# Nanobody design against a bacterial carboxymuconolactone decarboxylase family protein

This site on a bacterial carboxymuconolactone decarboxylase family protein poses a mixed chemical problem. It is mostly helical, with small alanines and valines lying among polar and charged side chains, so a binder must cover shallow hydrophobic patches without stranding polar groups. All structures and binding effects described here were computed, not measured.

Target sequence: MPENENNRLKRGQAKLQEVDAEAATNVMLGLTDVAPDIATYIEEFAFGDIYSRSGLDLKQREMITVTSLLTQGDTAAQLAVHINGCLNVGLTKQEVVESFIQCLPYVGFPKVLNAVAVAKRVFASRK

Starting nanobody: EVQLLESGGGLVQPGGSLRLSCAASGRISSSSIMAWFRQAPGKERELVSEIYLGVYTLYADSVKGRFTISRDNSKNTLYLQMNSLKPEDTAVYYCNALRLGEFGPIDYWGQGTLVTVSS

Predicted structure:
């Protein structure tokens, strides 16, 4: 049977709280007056469906997410949210940097340097 | 090119409040990250707060709950509301814009505004 929409939303909200409740809340509040359905899709689909799949843990998922955002570029706000999420789910600052270094042969220096610049700011905020 | 001009610094007693403003001229990209940094005498410049796209914010632990960053896109102005000021908040406060471009990151800095917290 298809899953109830209310269950997907509740699961997504719980998962989002594990990853970055404060940062994600600020982004969601920015959507409420213009595109509240997009906030719902983030909670239900991204976190309720995708992040809640078995097969990978949250450390693995966050590492894939930040490297995907790095590769896309022009994603600084989302990248900052998910770098913070990496630390919240237990990745170390060094592991985050190593994941960016891993991207160098495939995406080049400018995108990696942009991501490192964002990471420096996120790391500084967590002193 | 972006140019940044801070204002609002001054002398204030402990427990007091100040609001800093940073007027930006030139084009600020939607991908630019705006921030406040500070540098106390004899110390390294440190991040105070930053804001992405007008909504996502980060704060240094030392200022959480006391300082609030905001951005008025219609006026192209960045603000820092500083409440419950302490002597250790004494510093030159700098407005910053970080532009992430096809050739890597570029920082733009204002000249700074002095905040002195003392009795």
């Amino acid at each position: 049977m298809p899953e109830n929409e209310n269950n997907r939303l509740k699961r997504g909200q719980a998962k989002l709280q594990e990853v970055d409740a404060e940062a994600a809340t600020n982004v969601m509040l920015g959507l409420t007056d213009v595109a509240p359905d997009i906030a719902t899709y983030i909670e239900e689909f991204a976190f309720g469906d995708i992040y809640s799949r078995s097969g990978l843990d949250l450390k693995q998922r966050e590492m894939i997410t930040v490297t995907s955002l790095l590769t896309q570029g022009d994603t600084a706000a989302q990248l900052a949210v998910h770098i913070n999420g990496c630390l919240n789910v237990g990745l170390t600052k060094q592991e985050v940097v190593e994941s960016f270094i891993q991207c160098l042969p495939y995406v080049g220096f400018p995108k990696v340097l942009n991501a490192v610049a964002v990471a420096k700011r996120v790391f500084a905020s967590r002193k | 090119e972006v140019q940044l001009l801070e204002s609002g610094g001054g002398l204030v007693q402990p427990g007091g409040s100040l609001r800093l403003s940073c007027a930006a001229s030139g084009r600020i990209s939607s991908s630019s990250i705006m921030a406040w940094f500070r540098q106390a005498p004899g110390k390294e410049r440190e991040l105070v707060s930053e804001i992405y796209l007008g909504v996502y914010t980060l704060y240094a632990d030392s200022v959480k709950g006391r300082f609030t960053i905001s951005r008025d896109n219609s006026k192209n102005t960045l603000y820092l509301q500083m409440n419950s000021l302490k002597p250790e908040d004494t510093a030159v406060y700098y407005c910053n814009a970080l532009r992430l471009g096809e050739f890597g990151p570029i920082d733009y800095w204002g000249q700074g505004t002095l905040v002195t917290v003392s009795s």

Numbering runs sequentially along each chain rather than following an antibody scheme. Each round mutated the current lead, initially the starting nanobody, and was compared with it.

## Round 1: Gly54Asn, Val55Gly

Gly54Asn with Val55Gly in CDR2 was predicted to improve binding. Position 54, previously without a steady contact, now brushed target Ala77 and Gln78, while position 55 gave up light contacts with target Asn26 and Gly30. Glycine's flexibility may have helped the loop settle, but neither mutation was tested alone. This design became the current lead.

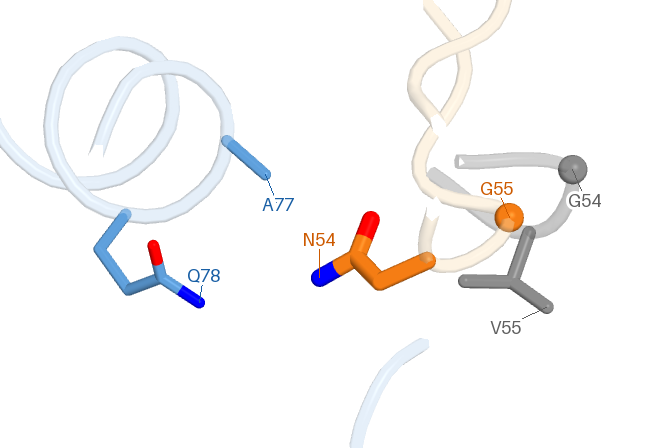
Gly54Asn and Val55Gly near target Ala77 and Gln78, with the old binder laid onto the new pose (old side chains gray, new orange, target residues blue). Here and below, any dashes link polar atoms that lie close in one sampled model; only those that persist from model to model count as bonds in the text.

## Round 2: Ile33Phe, Phe103Arg, Pro105Asn

With Ile33Phe in CDR1 and Phe103Arg and Pro105Asn in CDR3, predicted affinity decreased. Phe33 pressed closer to target Ala76, but Arg103 lost a slight contact with target Pro110. Asn105 only grazed target Leu113, Asn114 and Ala117, where proline had nestled, suggesting that a polar amide suited this largely nonpolar patch less well.

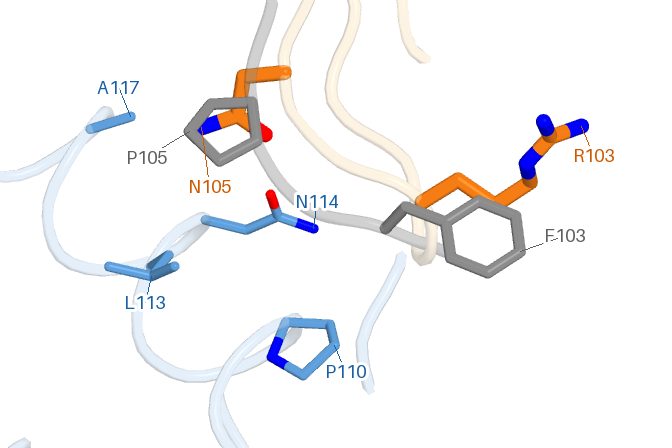
Pro105Asn and Phe103Arg with target Pro110, Leu113, Asn114 and Ala117.

## Round 3: Thr57Gly, Leu100Asn, Gly104Ser

The predicted effect of Thr57Gly (CDR2), Leu100Asn and Gly104Ser (CDR3) was negative. Gly57 gained a backbone hydrogen bond to target Asn26. However, Asn100 held target Asn114 more loosely than leucine had, Ser104 drifted off the target, and binder Gly101 lost its backbone hydrogen bond to Asn114. A loosened CDR3 probably outweighed the gain.

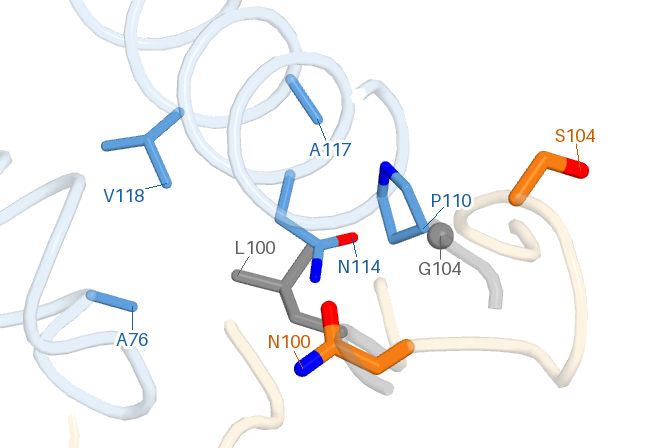
Leu100Asn and Gly104Ser near target Pro110, Asn114 and Ala117.

## Round 4: Tyr56Asp, Gly101Arg

Tyr56Asp (CDR2) with Gly101Arg was predicted to impair binding. The tyrosine had lain across target Ala23, Ala80 and Val81, whereas the short, charged aspartate merely skimmed target Ala77. Arg101 kept the backbone bond to target Asn114, making the lost ring the likelier cause.

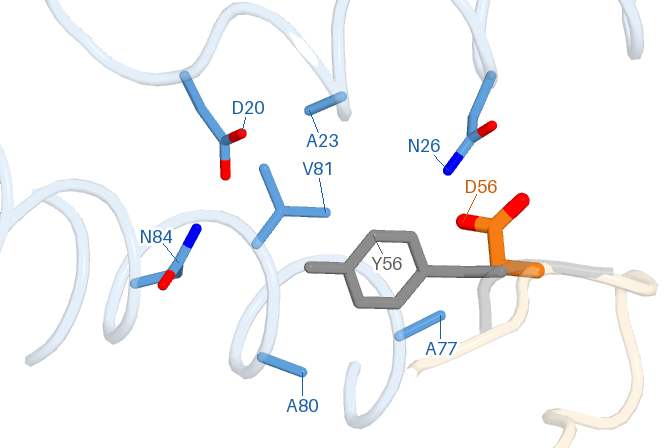
Tyr56Asp beside target Ala23, Ala77, Ala80 and Val81.

## Round 5: Tyr56Ile, Leu98Glu

Predicted affinity fell sharply with Tyr56Ile and Leu98Glu (CDR3). The complex could not be modelled reliably, leaving the new contacts unknown. The mutations removed both the ring over target Ala23, Ala80 and Val81 and a leucine resting against target Arg121.

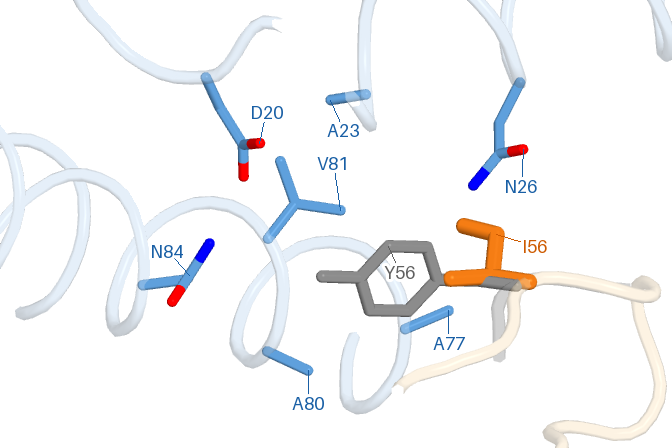
Tyr56Ile near target Ala23, Ala80 and Val81.

## Round 6: Tyr52Phe, Tyr56Phe, Leu58Ile

Three conservative CDR2 mutations, Tyr52Phe, Tyr56Phe and Leu58Ile, lowered predicted affinity. Phe52 still covered target Ala76, Ala77 and Ala80, and Ile58 kept target Val122 while adding Ser125. Phe56 lost target Val81, however, and framework Leu47 left target Arg121. The tyrosine hydroxyls may matter, although the isoleucine could share the blame.

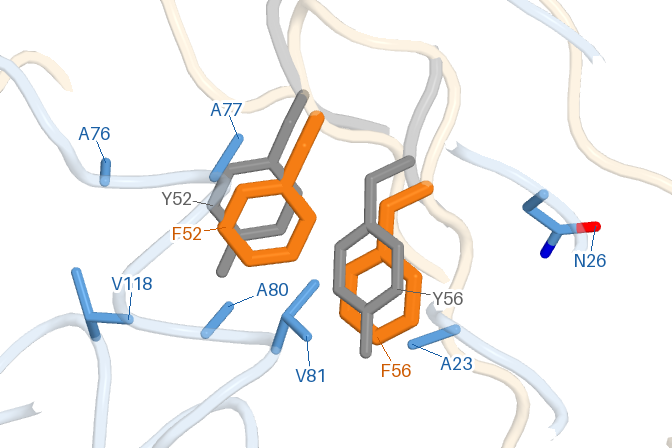
Tyr56Phe and Tyr52Phe with target Ala23, Ala76, Ala77, Ala80 and Val81.

## Round 7: Asn54Leu, Tyr56His

Asn54Leu and Tyr56His had a negative predicted effect. Leu54 kept only a faint contact with target Gln78. His56 retained target Val81 and reached Ala77 but abandoned Ala23 and Ala80, as though its smaller ring could not span the same surface.

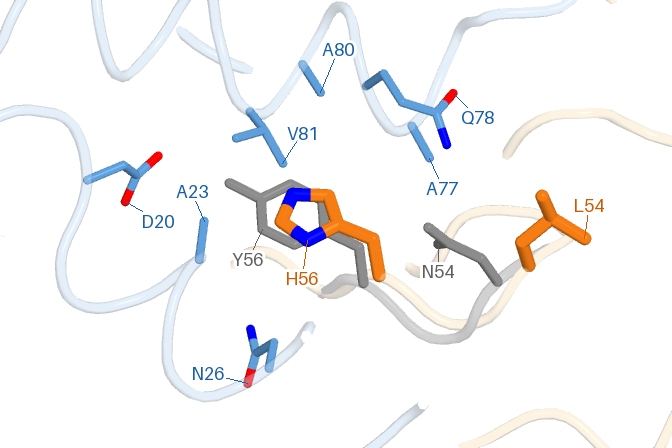
Tyr56His and Asn54Leu near target Ala23, Ala77, Gln78, Ala80 and Val81.

## Round 8: Leu98Pro, Asp107Phe

Leu98Pro with Asp107Phe in CDR3 was predicted to impair binding severely. Pro98 still lay against target Arg121, but the salt bridge from Asp107 to that arginine gave way to glancing contacts with it and target Ala117. Losing the charge pair probably hurt, and proline may also have strained the backbone.

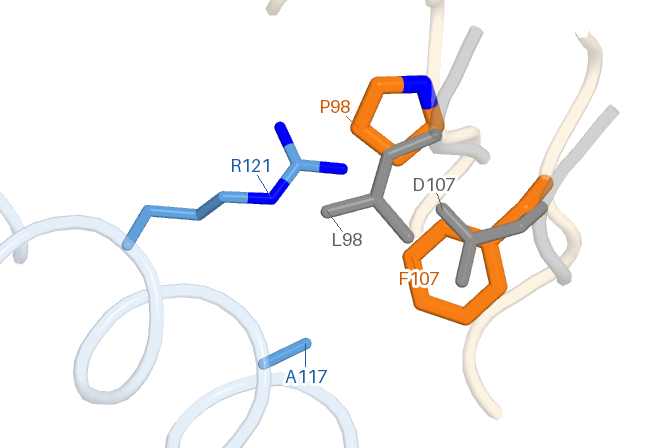
Leu98Pro and Asp107Phe with target Ala117 and Arg121.

## Round 9: Tyr52Asn, Gly101Ser, Asp107Thr

For Tyr52Asn, Gly101Ser and Asp107Thr, predicted affinity was much lower. No dependable binding mode emerged. Both the ring over target Ala76, Ala77 and Ala80 and the charge facing target Arg121 were gone, and their effects could not be separated from the serine's.

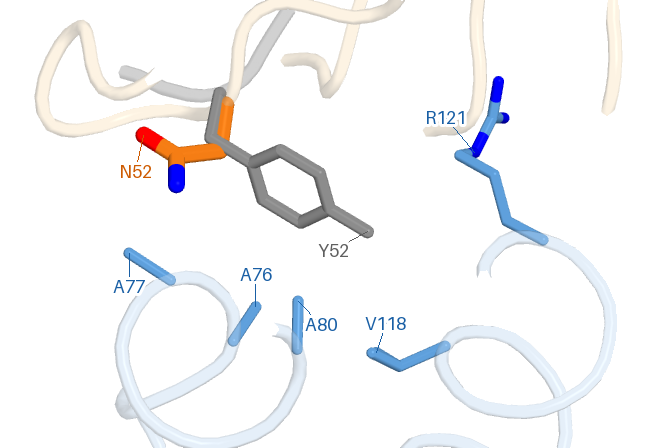
Tyr52Asn near target Ala76, Ala77 and Ala80.

## Round 10: Asn96Arg, Leu100Asp, Glu102Ile

The CDR3 mutations Asn96Arg, Leu100Asp and Glu102Ile had a strongly negative predicted effect. The binder's placement became uncertain. Asn96 had hydrogen-bonded to target Arg121, which an arginine might repel, and Asp100 put a charge where leucine had met target Asn114. Glu102 had only brushed target Pro110.

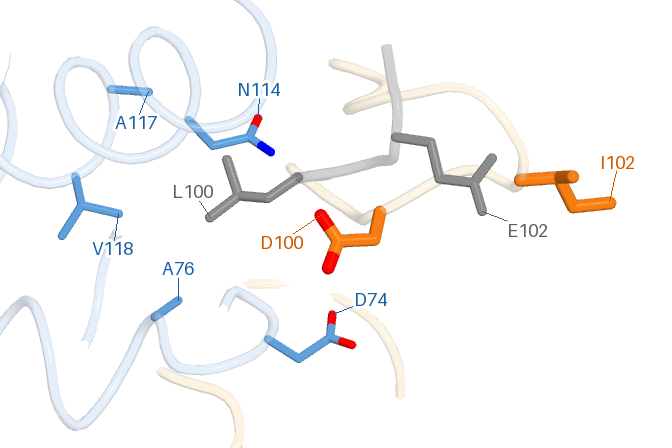
Leu100Asp and Glu102Ile near target Asp74, Ala76 and Asn114, with the variant laid onto the earlier design's pose.

## Round 11: Tyr56Ile, Leu100Asn, Gly104Met

Combining Tyr56Ile, Leu100Asn and Gly104Met decreased predicted affinity greatly. Without a trustworthy structure, the cause stayed open. The design gave up tyrosine's spread over target Ala23, Ala80 and Val81 and leucine's hold on target Asn114, while methionine may have crowded CDR3.

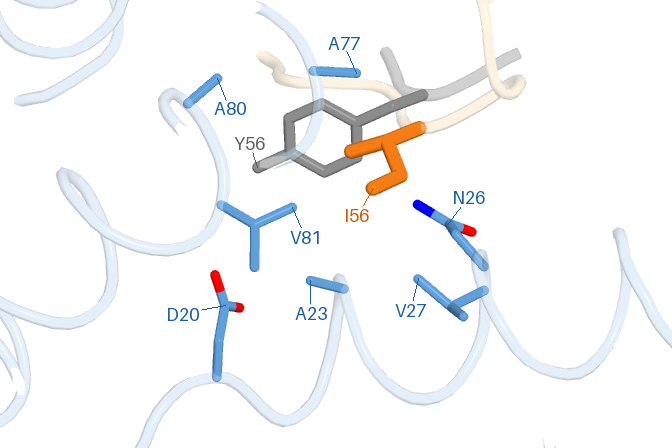
Tyr56Ile among target Ala23, Val27, Ala80 and Val81.

## Round 12: Glu102Lys, Gly104Ala

Glu102Lys and Gly104Ala left predicted affinity essentially unchanged. Lys102 grazed target Pro110 as glutamate had, and Ala104 stayed lightly against target Asn114. Tolerance of a charge reversal suggested that position 102 was peripheral. The current lead was kept.

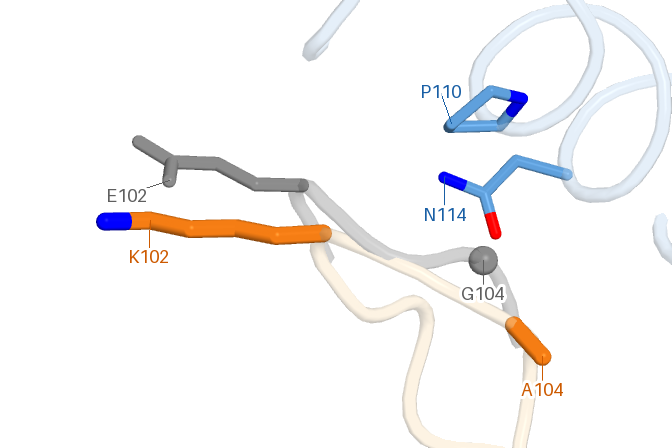
Gly104Ala and Glu102Lys beside target Pro110 and Asn114.

## Round 13: Glu50Met, Tyr56Arg, Leu58His

Predicted affinity dropped steeply with Glu50Met, Tyr56Arg and Leu58His in CDR2. Met50 still met target Arg121 but could not form glutamate's salt bridge. Arg56 lost target Ala80, and His58 traded target Val122 for Ser125. Charge pairing and hydrophobic cover probably suffered together.

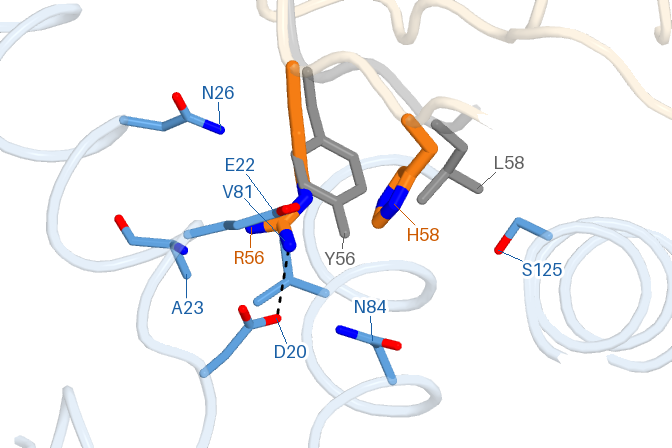
Tyr56Arg and Leu58His with target Ala23, Val81 and Ser125.

## Round 14: Tyr52Asn, Phe103Leu, Gly104Ile

Tyr52Asn, Phe103Leu and Gly104Ile were predicted to impair binding heavily. The modelled arrangement was too uncertain to interpret. Tyr52 had covered target Ala76, Ala77 and Ala80, while the other two positions had sat lightly near target Pro110. Both the missing ring and the bulk at 104 were plausible causes.

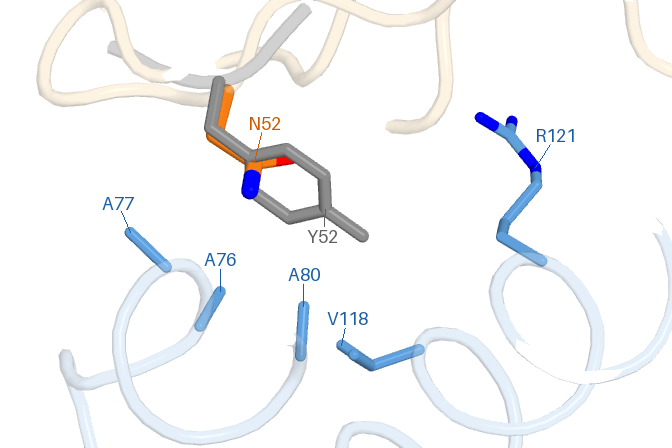
Tyr52Asn beside target Ala76, Ala77, Ala80 and Val118.

## Round 15: Tyr52Gly, Asp107Asn

With Tyr52Gly and Asp107Asn, predicted affinity was lower. Gly52 left the target's alanine patch uncovered, and binder Tyr56 slipped off target Ala23 and Val81. Asn107 replaced the salt bridge to target Arg121 with a hydrogen bond, which may explain why the loss was milder than in rounds 8 and 9.

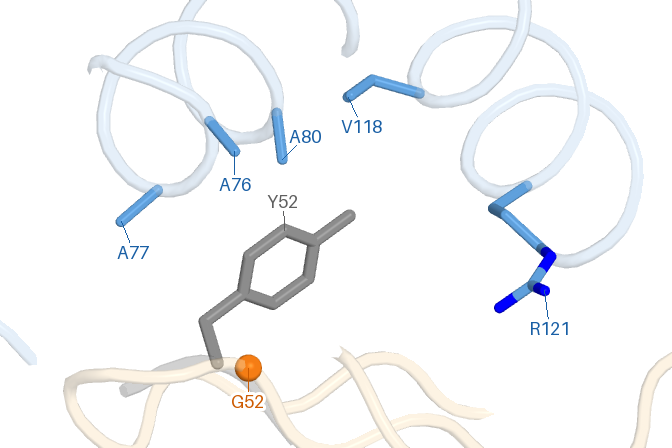
Tyr52Gly with target Ala76, Ala77 and Ala80.

## Round 16: Ile33Ala, Arg99Val, Phe103Ala

Predicted affinity increased with Ile33Ala, Arg99Val (CDR3) and Phe103Ala. Their own contacts did not explain this: Ala33 lost a faint contact with target Ala76, position 99 stayed off the target, and Ala103 still grazed target Pro110. Elsewhere, binder Asn54 settled against target Val27 and Ala77, and binder Tyr56 hydrogen-bonded to target Asp20. Trimming bulk may have eased the fit, although some of these gains also appeared in poorer variants. This design became the current lead.

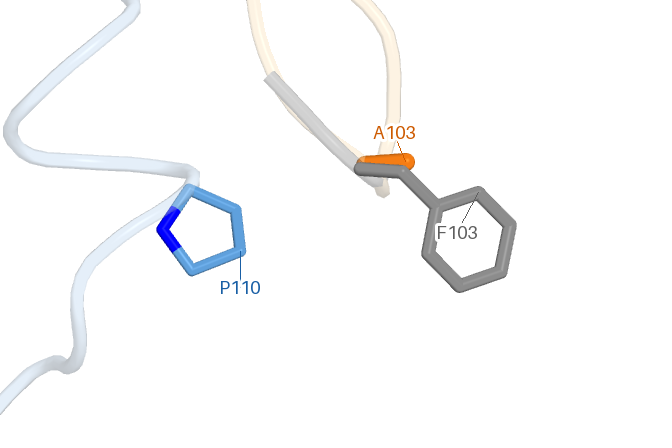
Phe103Ala beside target Pro110.

## Round 17: Leu100Trp, Pro105Ile

The predicted effect of Leu100Trp and Pro105Ile was strongly negative. Trp100 added target Val118 to leucine's contacts with Ala76 and Asn114, but Ile105 lost target Leu113. Binder Gly101 also lost its backbone bond to target Asn114, and binder Asn54 and Asp61 left target Val27 and Lys127, respectively. Extra bulk or the loss of proline's rigidity may have shifted the binder.

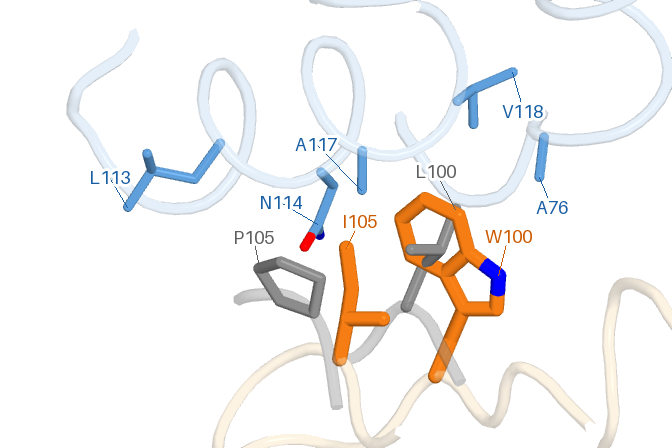
Leu100Trp and Pro105Ile with target Ala76, Leu113, Asn114, Ala117 and Val118.

## The final design

The best design came from round 16 and carried Ile33Ala, Gly54Asn, Val55Gly, Arg99Val and Phe103Ala. Its predicted affinity was far higher than the starting nanobody's, and its interface was modelled with confidence.

Final sequence: EVQLLESGGGLVQPGGSLRLSCAASGRISSSSAMAWFRQAPGKERELVSEIYLNGYTLYADSVKGRFTISRDNSKNTLYLQMNSLKPEDTAVYYCNALVLGEAGPIDYWGQGTLVTVSS

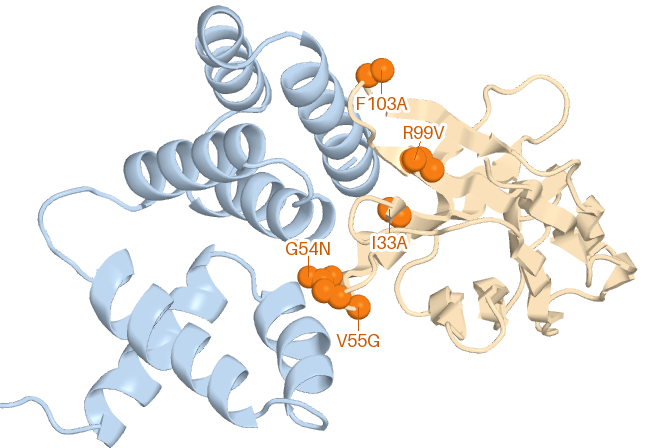
The final complex, with the target pale blue, the binder pale orange and side chains differing from the start shown as orange spheres.

## What this target wants from a binder

Because mutations were always tested in groups, these preferences are inferences. The predictions favored surrounding target Arg121 with salt bridges from binder Glu50 and Asp107, a hydrogen bond from Asn96, and nonpolar cover from Phe37, Leu47, Leu58 and Leu98.

They also favored two tyrosines in CDR2. Binder Tyr52 covered target Ala76, Ala77 and Ala80. Binder Tyr56 spread over target Ala23, Val27, Ala80 and Val81 and hydrogen-bonded to Asp20 and Asn84, with binder Asn54 and Thr57 adding contacts alongside.

In CDR3, the preferred residues were a medium-sized hydrophobic leucine at 100 and proline at 105, with the Gly101 backbone bonded to target Asn114. Small side chains were compatible with positions 33, 55 and 103, and position 102 accepted either charge.

The predictions argued against replacing either tyrosine, removing the acids or adding positive charge beside target Arg121, and placing polar residues or tryptophan at binder position 100 or bulky ones at 104.